# Side-chain changes in a minibinder against a PIG-L family deacetylase

An arginine on a helix of the target, a PIG-L family deacetylase from Actinomycetes, meets both a helix and a strand of the 68-residue starting minibinder. Beside it, an exposed target strand pairs with the binder's first strand.

Target sequence: MSNYVRPVPAARALLVVCAHPYDATFALGGVIAAFAGAGTSVHIVCLTHGRTPDPRPRRRLDRARDLGRATRQLGADDVTLLGHPPGALALTSLDALADEILAARHGVDAILTIDATGDDAHPDHVRAMRAAFRAAAKQGSTLYAWTLRTGQAARGHQVLVVDVDRERQRAATACHTGLPADDPLRRRWQRLADRTERLVVLRTERTAAPVVTRNG

Starting binder sequence: GFYVRLVYLGDPALSKEVMRRYRKELAEVRKKYAGASRAEKRDAVDELIEEFEDEFKQAPVELDLPVD

Folding the sequences together gives this model.
Amino acid sequence: MSNYVRPVPAARALLVVCAHPYDATFALGGVIAAFAGAGTSVHIVCLTHGRTPDPRPRRRLDRARDLGRATRQLGADDVTLLGHPPGALALTSLDALADEILAARHGVDAILTIDATGDDAHPDHVRAMRAAFRAAAKQGSTLYAWTLRTGQAARGHQVLVVDVDRERQRAATACHTGLPADDPLRRRWQRLADRTERLVVLRTERTAAPVVTRNG
Amino acid sequence: GFYVRLVYLGDPALSKEVMRRYRKELAEVRKKYAGASRAEKRDAVDELIEEFEDEFKQAPVELDLPVD
């Protein structure tokens, strides 16, 4: 195992599981753009519309369009936005969430989500991570989890330090028209100087050796 | 064009009738605003979605929301 920076793993198709729209851009955007730039088809499913101070449907549609523009900037192929209430993902069974995730796109060789094992984990991120794990298990996909934790060692899981695309990420975060320039989220992003992210490999599908087709 | 697929969660028994009514009204809005600017057409469609929002929440509905 090496801590040296490497390209994102090879994948034909990646399904990205987000609890909230800003997960796709401020958290995962550099990784998503790096996969897309490497030729991976990228499909995003976002389980909630996120919280907003303005509940009017028109403002929500504007934010949904912003996410669409942002995911296009990242190079993703599509985005599906579900209507689960923010803060309440735990009220939906893991099987139901996993089925909804897979309905957005079947047949992916990898799933990416946010690592929610830390003490700063939002309950929606915990539920989304568990649902992504269930989806990966149902479909036999590799599961990656983006993490900020440096000393985790992942309790036996491999950790990849990957080169990412901050330029596309910045372009995507600029698409959020309802987020003021002085919002603390933007300032935190502006301070990220390095071009790397950490991915925990939570699941590796090796049991499907008879279906290894790259040798055929 | 790029779209966001919006998925509402609700009672499947209501889905067909809600979508039939929405599509009929959508066609009428598009005819009424055929000569309007793209922004005016977008705003008119958004207003229609707003009018149907409570019914969408009662039925499993999928909409393709154009980004531009």
């Amino acid at each position: 195992m090496s801590n040296y920076v490497r390209p994102v793993p090879a994948a034909r198709a990646l399904l990205v599981v987000c609890a909230h729209p800003y997960d796709a851009t401020f958290a995962l955007g550099g990784v998503i753009a790096a996969f897309a730039g490497a030729g991976t088809s990228v499909h995003i499913v976002c389980l909630t519309h996120g919280r907003t101070p303005d509940p009017r449907p028109r403002r929500r549609l504007d934010r949904a369009r912003d996410l669409g523009r942002a995911t296009r900037q990242l190079g993703a192929d599509d985005v599906t936005l579900l209507g689960h209430p923010p803060g309440a993902l735990a009220l939906t069974s893991l099987d139901a969430l996993a089925d909804e995730i897979l309905a957005a796109r079947h047949g992916v060789d990898a799933i990416l989500t946010i690592d929610a094992t830390g003490d700063d984990a939002h309950p929606d991120h915990v539920r989304a991570m568990r649902a992504a794990f269930r989806a990966a298990a149902k479909q036999g996909s590799t599961l990656y989890a983006w993490t900020l934790r440096t000393g985790q060692a992942a309790r036996g899981h491999q950790v990849l330090v990957v080169d990412v695309d901050r330029e596309r990420q910045r372009a995507a975060t600029a698409c959020h028209t309802g987020l003021p320039a002085d919002d603390p989220l933007r300032r935190r992003w502006q301070r990220l100087a390095d071009r790397t992210e950490r991915l925990v490999v939570l699941r590796t599908e090796r049991t499907a050796a008879p279906v290894v087709t790259r040798n055929g | 064009g790029f779209y966001v697929r919006l998925v509402y969660l609700g009672d499947p028994a209501l889905s067909k009738e809600v979508m039939r009514r929405y599509r009929k009204e959508l066609a009428e809005v598009r005819k009424k605003y055929a000569g309007a600017s793209r922004a005016e057409k977008r705003d008119a469609v958004d207003e229609l979605i707003e009018e149907f929002e409570d019914e969408f929440k009662q039925a499993p509905v999928e909409l393709d929301l154009p980004v531009d």

All structures and binding changes described here are computed, with none measured in the laboratory. Each design is made from the best one so far, called the parent, and compared with it.

Design 1. D68E lengthens the binder's last residue, which only grazes target R69 and R72. By the model's reckoning, the variant is about as good a binder as the parent, and the change is not kept. E68 brushes R72 alone, so the two acidic side chains probably serve equally at this loosely held end.

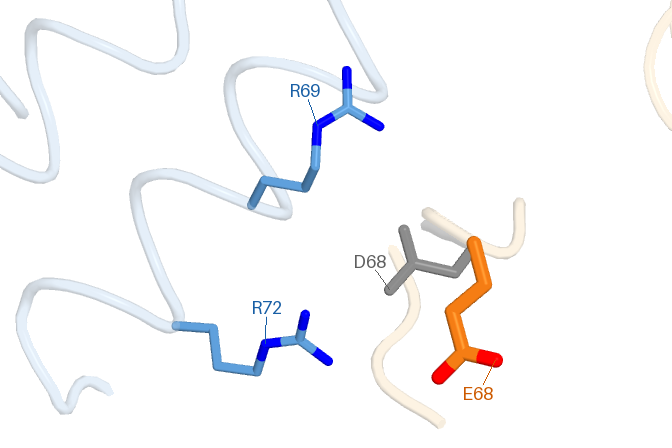
D68E near target R69 and R72, with the old side chain gray, the new one orange and target residues blue. These views use one predicted model apiece and draw its polar contacts as dashes; the text follows the consensus of the predictions, so the two can differ.

Design 2. L9F/E25K changes a loop leucine that rests on target H84 and a first-helix glutamate with no lasting target contact. In terms of predicted binding, the pair is an improvement and becomes the parent. F9 lies against target L82 and E100, while K25 stays off the interface. The larger ring may cover this patch better, but neither change is isolated here.

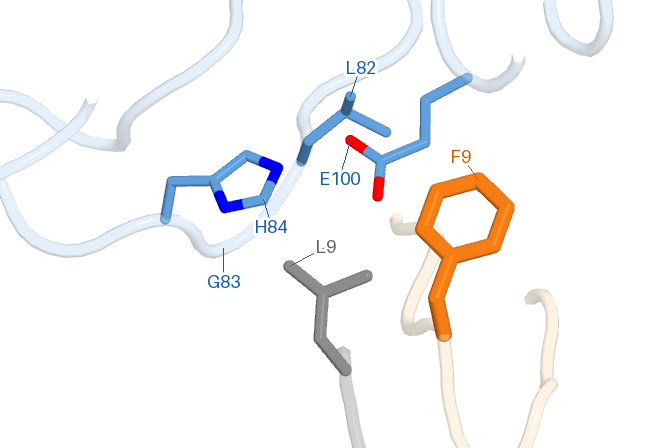
L9F beside target L82, G83, H84 and E100.

Design 3. F9R/V67L replaces the ring on target L82 and E100, along with a valine that sits against target G68 and R69 and hydrogen-bonds to R69 through its backbone. Per the model, the pair probably lowers affinity, and it is dropped. The variant has no reliable placement, so contacts cannot show which change is responsible.

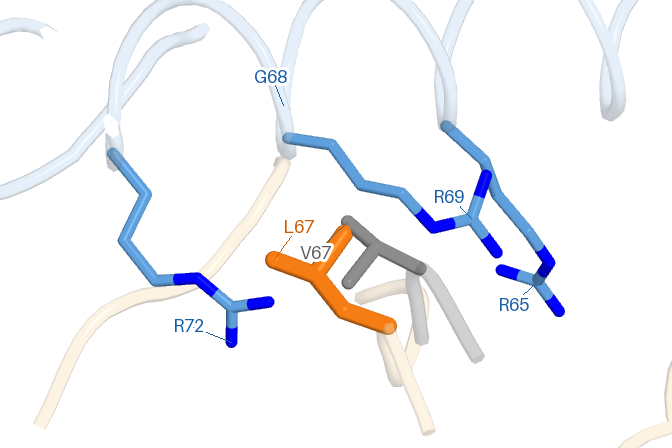
V67L beside target R65, G68, R69 and R72.

Design 4. D46L replaces a second-helix aspartate that touches target L61 and forms a salt bridge with R65, but lies near the target's like-charged D62. The modeled complex suggests that the change tightens binding, and it is carried forward. L46 rests on target R65. Binder F2, L65 and V67 gain contacts, while V4 and R42 lose some packing. In this parent, relief of the repulsion from D62 may outweigh the lost salt bridge.

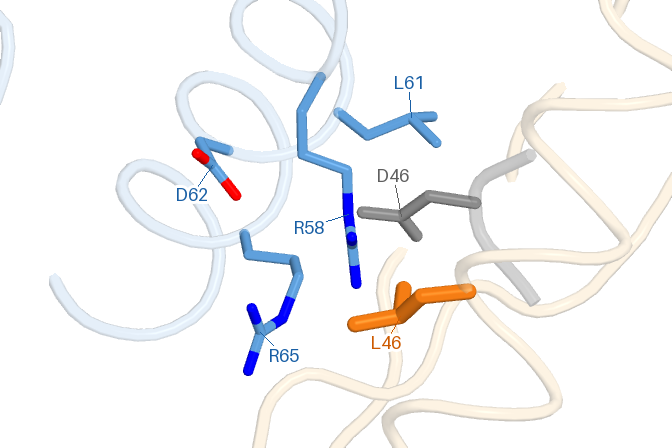
D46L among target R58, L61, D62 and R65.

Design 5. F9L restores leucine where the ring now covers target L82, G83, H84 and E100. The variant is predicted to lose a great deal of affinity, so the parent stands. L9 holds only G83 and H84, and binder residues 6 to 8 pick up contacts with target H49. This parent seems to depend on the ring's longer reach.

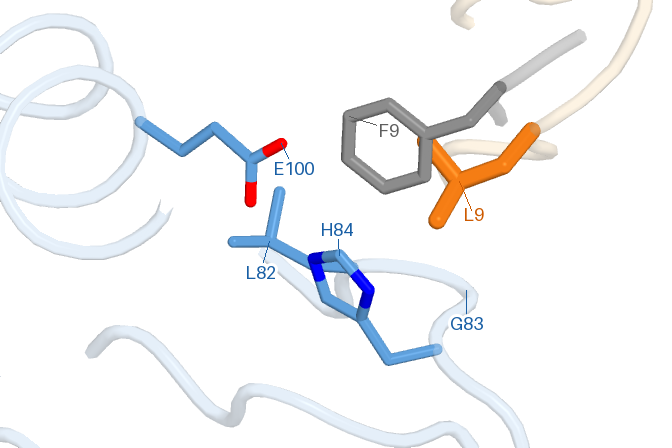
F9L beside target L82, G83, H84 and E100.

Design 6. R42K alters a second-helix arginine lying close to the like-charged target R65. By the model's reckoning, the variant is a far weaker binder than the parent, and R42 stays. K42 has the same charge and the same neighbor, so the contacts do not explain the loss.

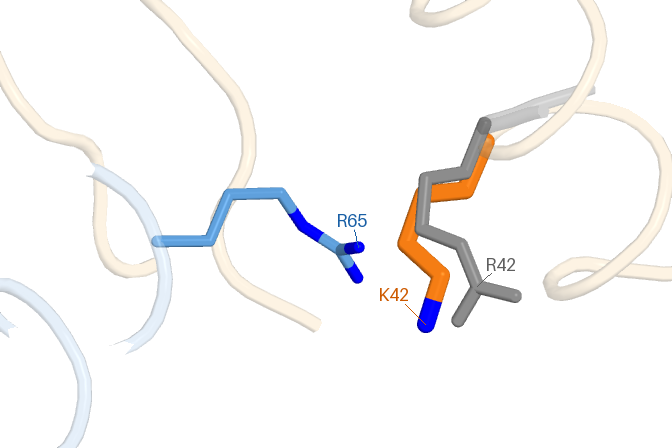
R42K near target R65.

Design 7. V7W/E53W introduces two tryptophans. Binder V7 makes backbone hydrogen bonds with target L81 and G83 and touches L82, while binder E53 forms a salt bridge with target R60. In terms of predicted binding, the pair is a large step backward and is discarded. W7 loses the G83 bond, W53 trades the salt bridge for packing against target P57, R60 and L61, and binder F9 leaves target L82 and E100. Bulk may disturb the end of the strand pairing, although the lost charge could matter too.

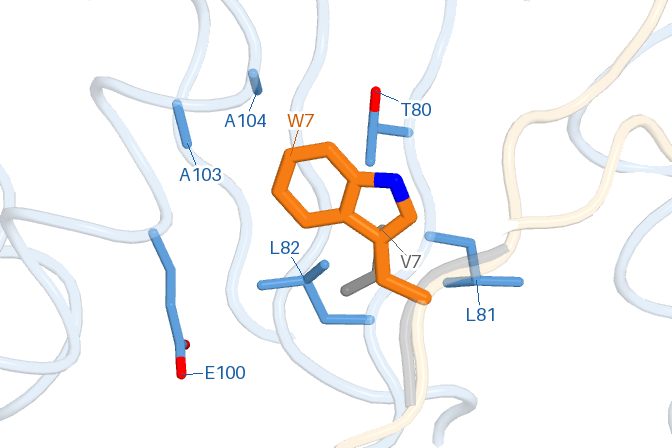
V7W with target T80, L81, L82, E100, A103 and A104.

Design 8. R5D/V7K changes both binder residues whose backbones pair with target V79, L81 and G83; their side chains lie on target T80 and L82, respectively. Per the model, the pair probably lowers affinity sharply, and the parent is retained. No dependable bound arrangement emerges. Aspartate is a poor strand former and lysine puts charge beside a leucine, so either could weaken the pairing.

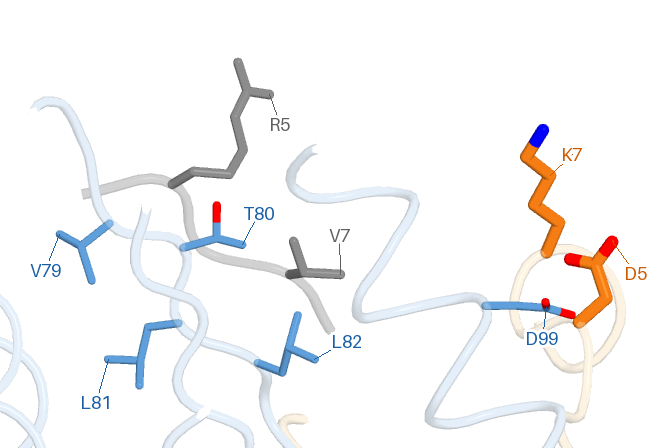
R5D/V7K laid onto the parent's pose, near target V79, T80, L81 and L82.

Design 9. R5H/V67D changes the strand arginine over target T80 and the valine on target G68 and R69, whose backbone now bonds to target R65 and R69. The variant is expected to lose much of its affinity and is set aside. The model cannot place it with confidence. Losing the valine's nonpolar contact is a plausible cause, but the histidine may contribute.

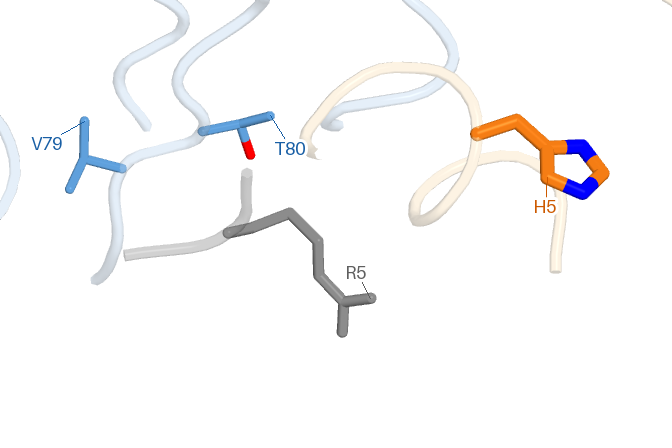
R5H laid onto the parent's pose, beside target V79 and T80.

Design 10. V67S/D68S replaces the same valine and the terminal aspartate, which in this parent forms a salt bridge with target R72. Modeling suggests that the pair greatly loosens binding, and it is not kept. The bound position is uncertain. Serine offers neither a nonpolar surface nor a negative charge, so the tail may lose its hold on the target helix.

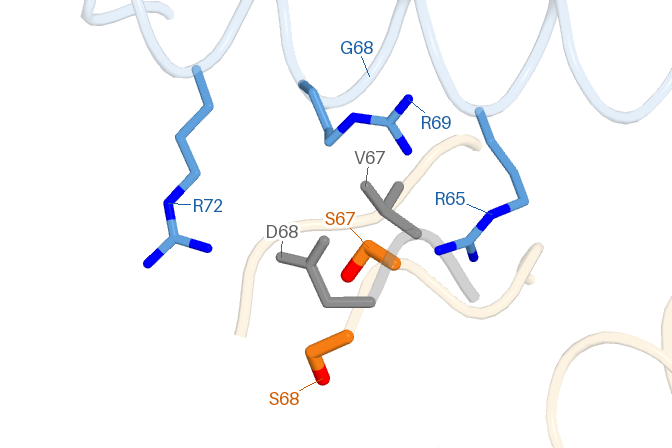
V67S/D68S beside target R65, G68, R69 and R72.

Design 11. F9L/P60M removes the ring from target L82, G83, H84 and E100 and replaces a loop proline that has no persistent target contact. By the model's reckoning, the variant is a stronger binder, and it becomes the parent. L9 touches target H84 and E100, while M60 stays clear of the interface. Because F9L alone does badly on the same parent in design 5, P60M accounts for the difference. The contacts do not show why, though an altered loop shape is possible.

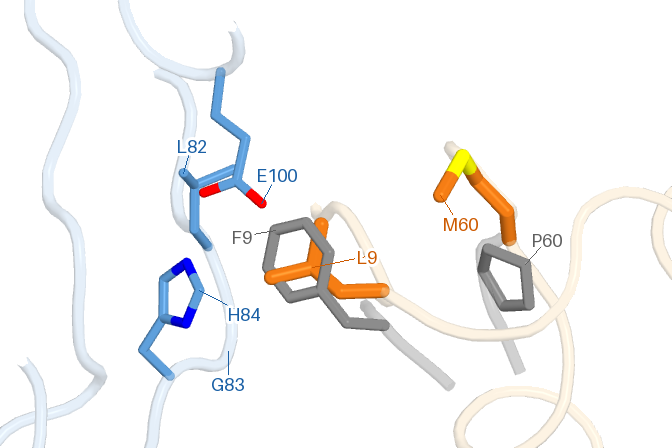
F9L/P60M, shown with target L82, G83, H84 and E100.

Design 12. F2N/L9F changes a phenylalanine lodged among target G68, R72, D77, D78 and V79, and the leucine on target H84 and E100. In terms of predicted binding, the pair is a major setback and is dropped. No trustworthy complex results. Since F9 is tolerated in earlier parents, loss of the ring between the target's helix and strand is the likelier cause, although F2N is not tested alone.

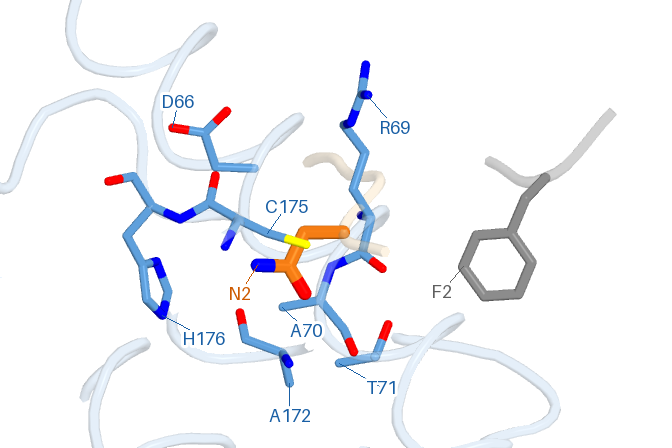
F2N laid onto the parent's pose, with target residues including R69, A70, T71 and H176.

Design 13. L46D/M60G restores aspartate where the leucine now touches target L61, and puts glycine in place of the noncontacting loop methionine. Per the model, the pair probably boosts affinity, and both changes are carried forward. D46 keeps the L61 contact and regains the salt bridge with target R65, still near D62. The backbones of binder P66 and V67 recover hydrogen bonds to target R65 and R69. G60 makes no lasting contact, but its flexibility may help the tail settle; the two contributions cannot be separated.

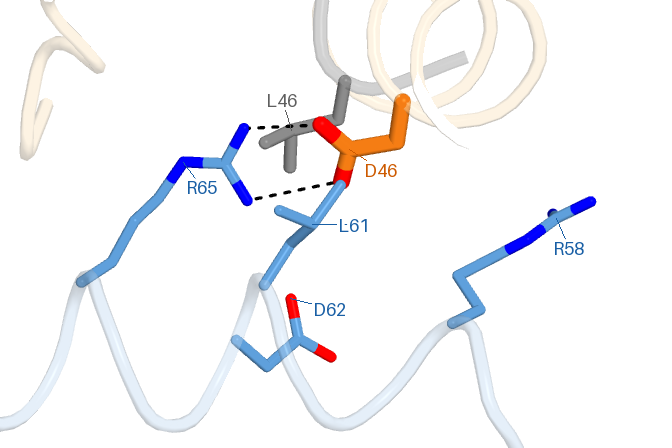
L46D among target R58, L61, D62 and R65.

Design 14. L65M/P66A alters the binder's second strand, where L65 leans on target R65 and the P66 backbone hydrogen-bonds to it. The modeled complex suggests that the pair loosens binding, so the parent stands. M65 spreads across target L61, A64 and R65, but A66 only skims R65, and binder V67 loses its bond to target R69. Proline's rigidity may hold the backbone in position for these bonds.

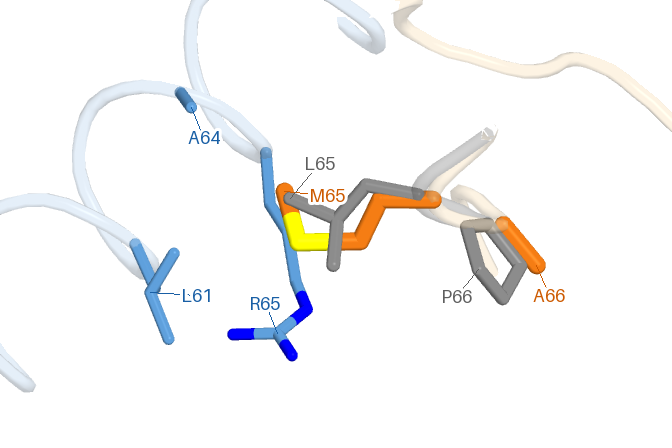
L65M/P66A beside target L61, A64 and R65.

Design 15. D46Y/L65H changes two partners of target R65: the salt-bridging aspartate, which also touches target L61, and the second-strand leucine. The variant is predicted to lose affinity heavily and is discarded. Y46 lies against target R58 and L61 and hydrogen-bonds to D62, while H65 touches target L61 and R65. These contacts apparently fail to offset the loss of R65's salt bridge and its bond to binder P66.

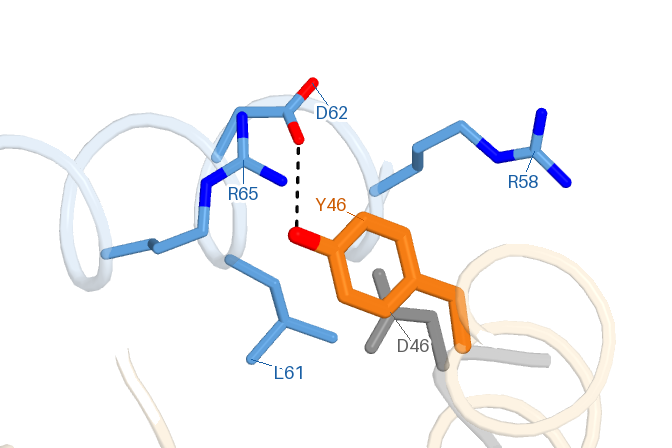
D46Y among target R58, L61, D62 and R65.

Design 16. Y3K/V67I changes a first-strand tyrosine in faint contact with target V79 and enlarges the valine on target G68 and R69. By the model's reckoning, the variant is a weaker binder than the parent, and it is not kept. K3 grazes target D78 and V79, and I67 extends its packing to target R65 and R72, but binder P66 loses its backbone bond to R65. The extra bulk may displace the tail, although an effect of Y3K cannot be excluded.

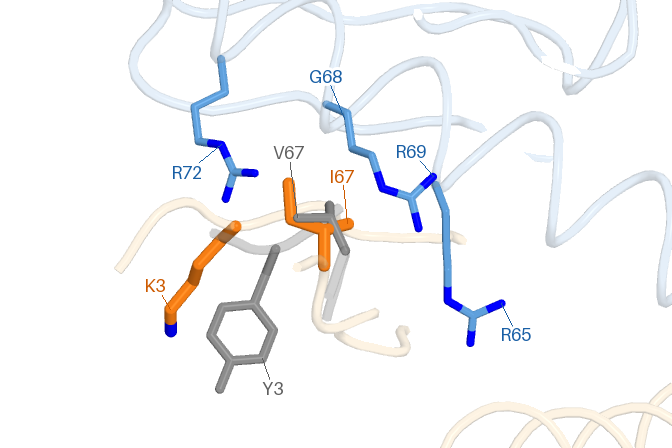
Y3K/V67I, shown with target R65, G68, R69 and R72.

The best design overall is design 13: GFYVRLVYLGDPALSKEVMRRYRKKLAEVRKKYAGASRAEKRDAVDELIEEFEDEFKQAGVELDLPVD

It is predicted to bind far better than the starting binder, with a confidently modeled interface. Positions 9 and 46 have reverted, leaving only E25K/P60G. Neither residue holds a steady target contact, so the benefit is presumably indirect, perhaps through the binder's fold.

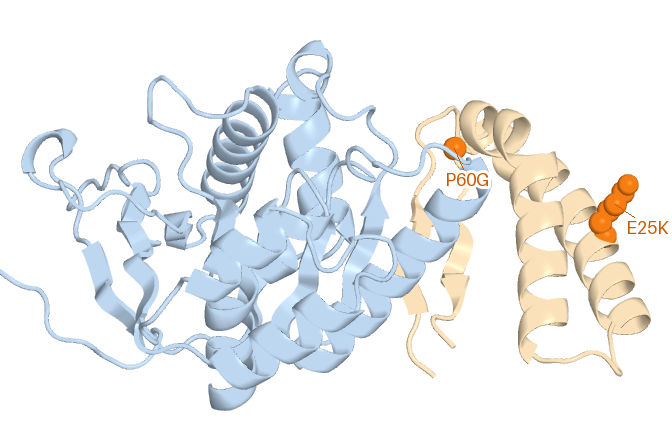
The final complex, with the target pale blue, the binder pale orange and the changes from the start, E25K/P60G, as orange spheres.

The predictions favor a binder that pairs a strand with target V79 to G83 through the backbones of residues 5 and 7. Arginine suits position 5, and compact nonpolar side chains suit positions 4, 6 and 7. An aromatic F2 fills the gap between the target's helix and strand, while position 9 takes leucine or phenylalanine, depending on the rest of the binder.

Along the target's arginine-rich helix, the favored design sets acidic D46, E47, E50, E53 and D68 against target R65, R58, R60 and R72, although leucine also serves at position 46. Binder I49 covers target L61, and L65, P66 and V67 lay the tail along target R65 to R69. Away from the interface, methionine or glycine appears preferable to proline at binder position 60.

The predictions disfavor lysine at binder position 42. On the evidence of paired changes, they also disfavor a small polar residue at 2, bulk or charge at 7, and larger or polar replacements for V67. Added packing is generally a poor trade when it costs the backbone hydrogen bonds of the strand or tail.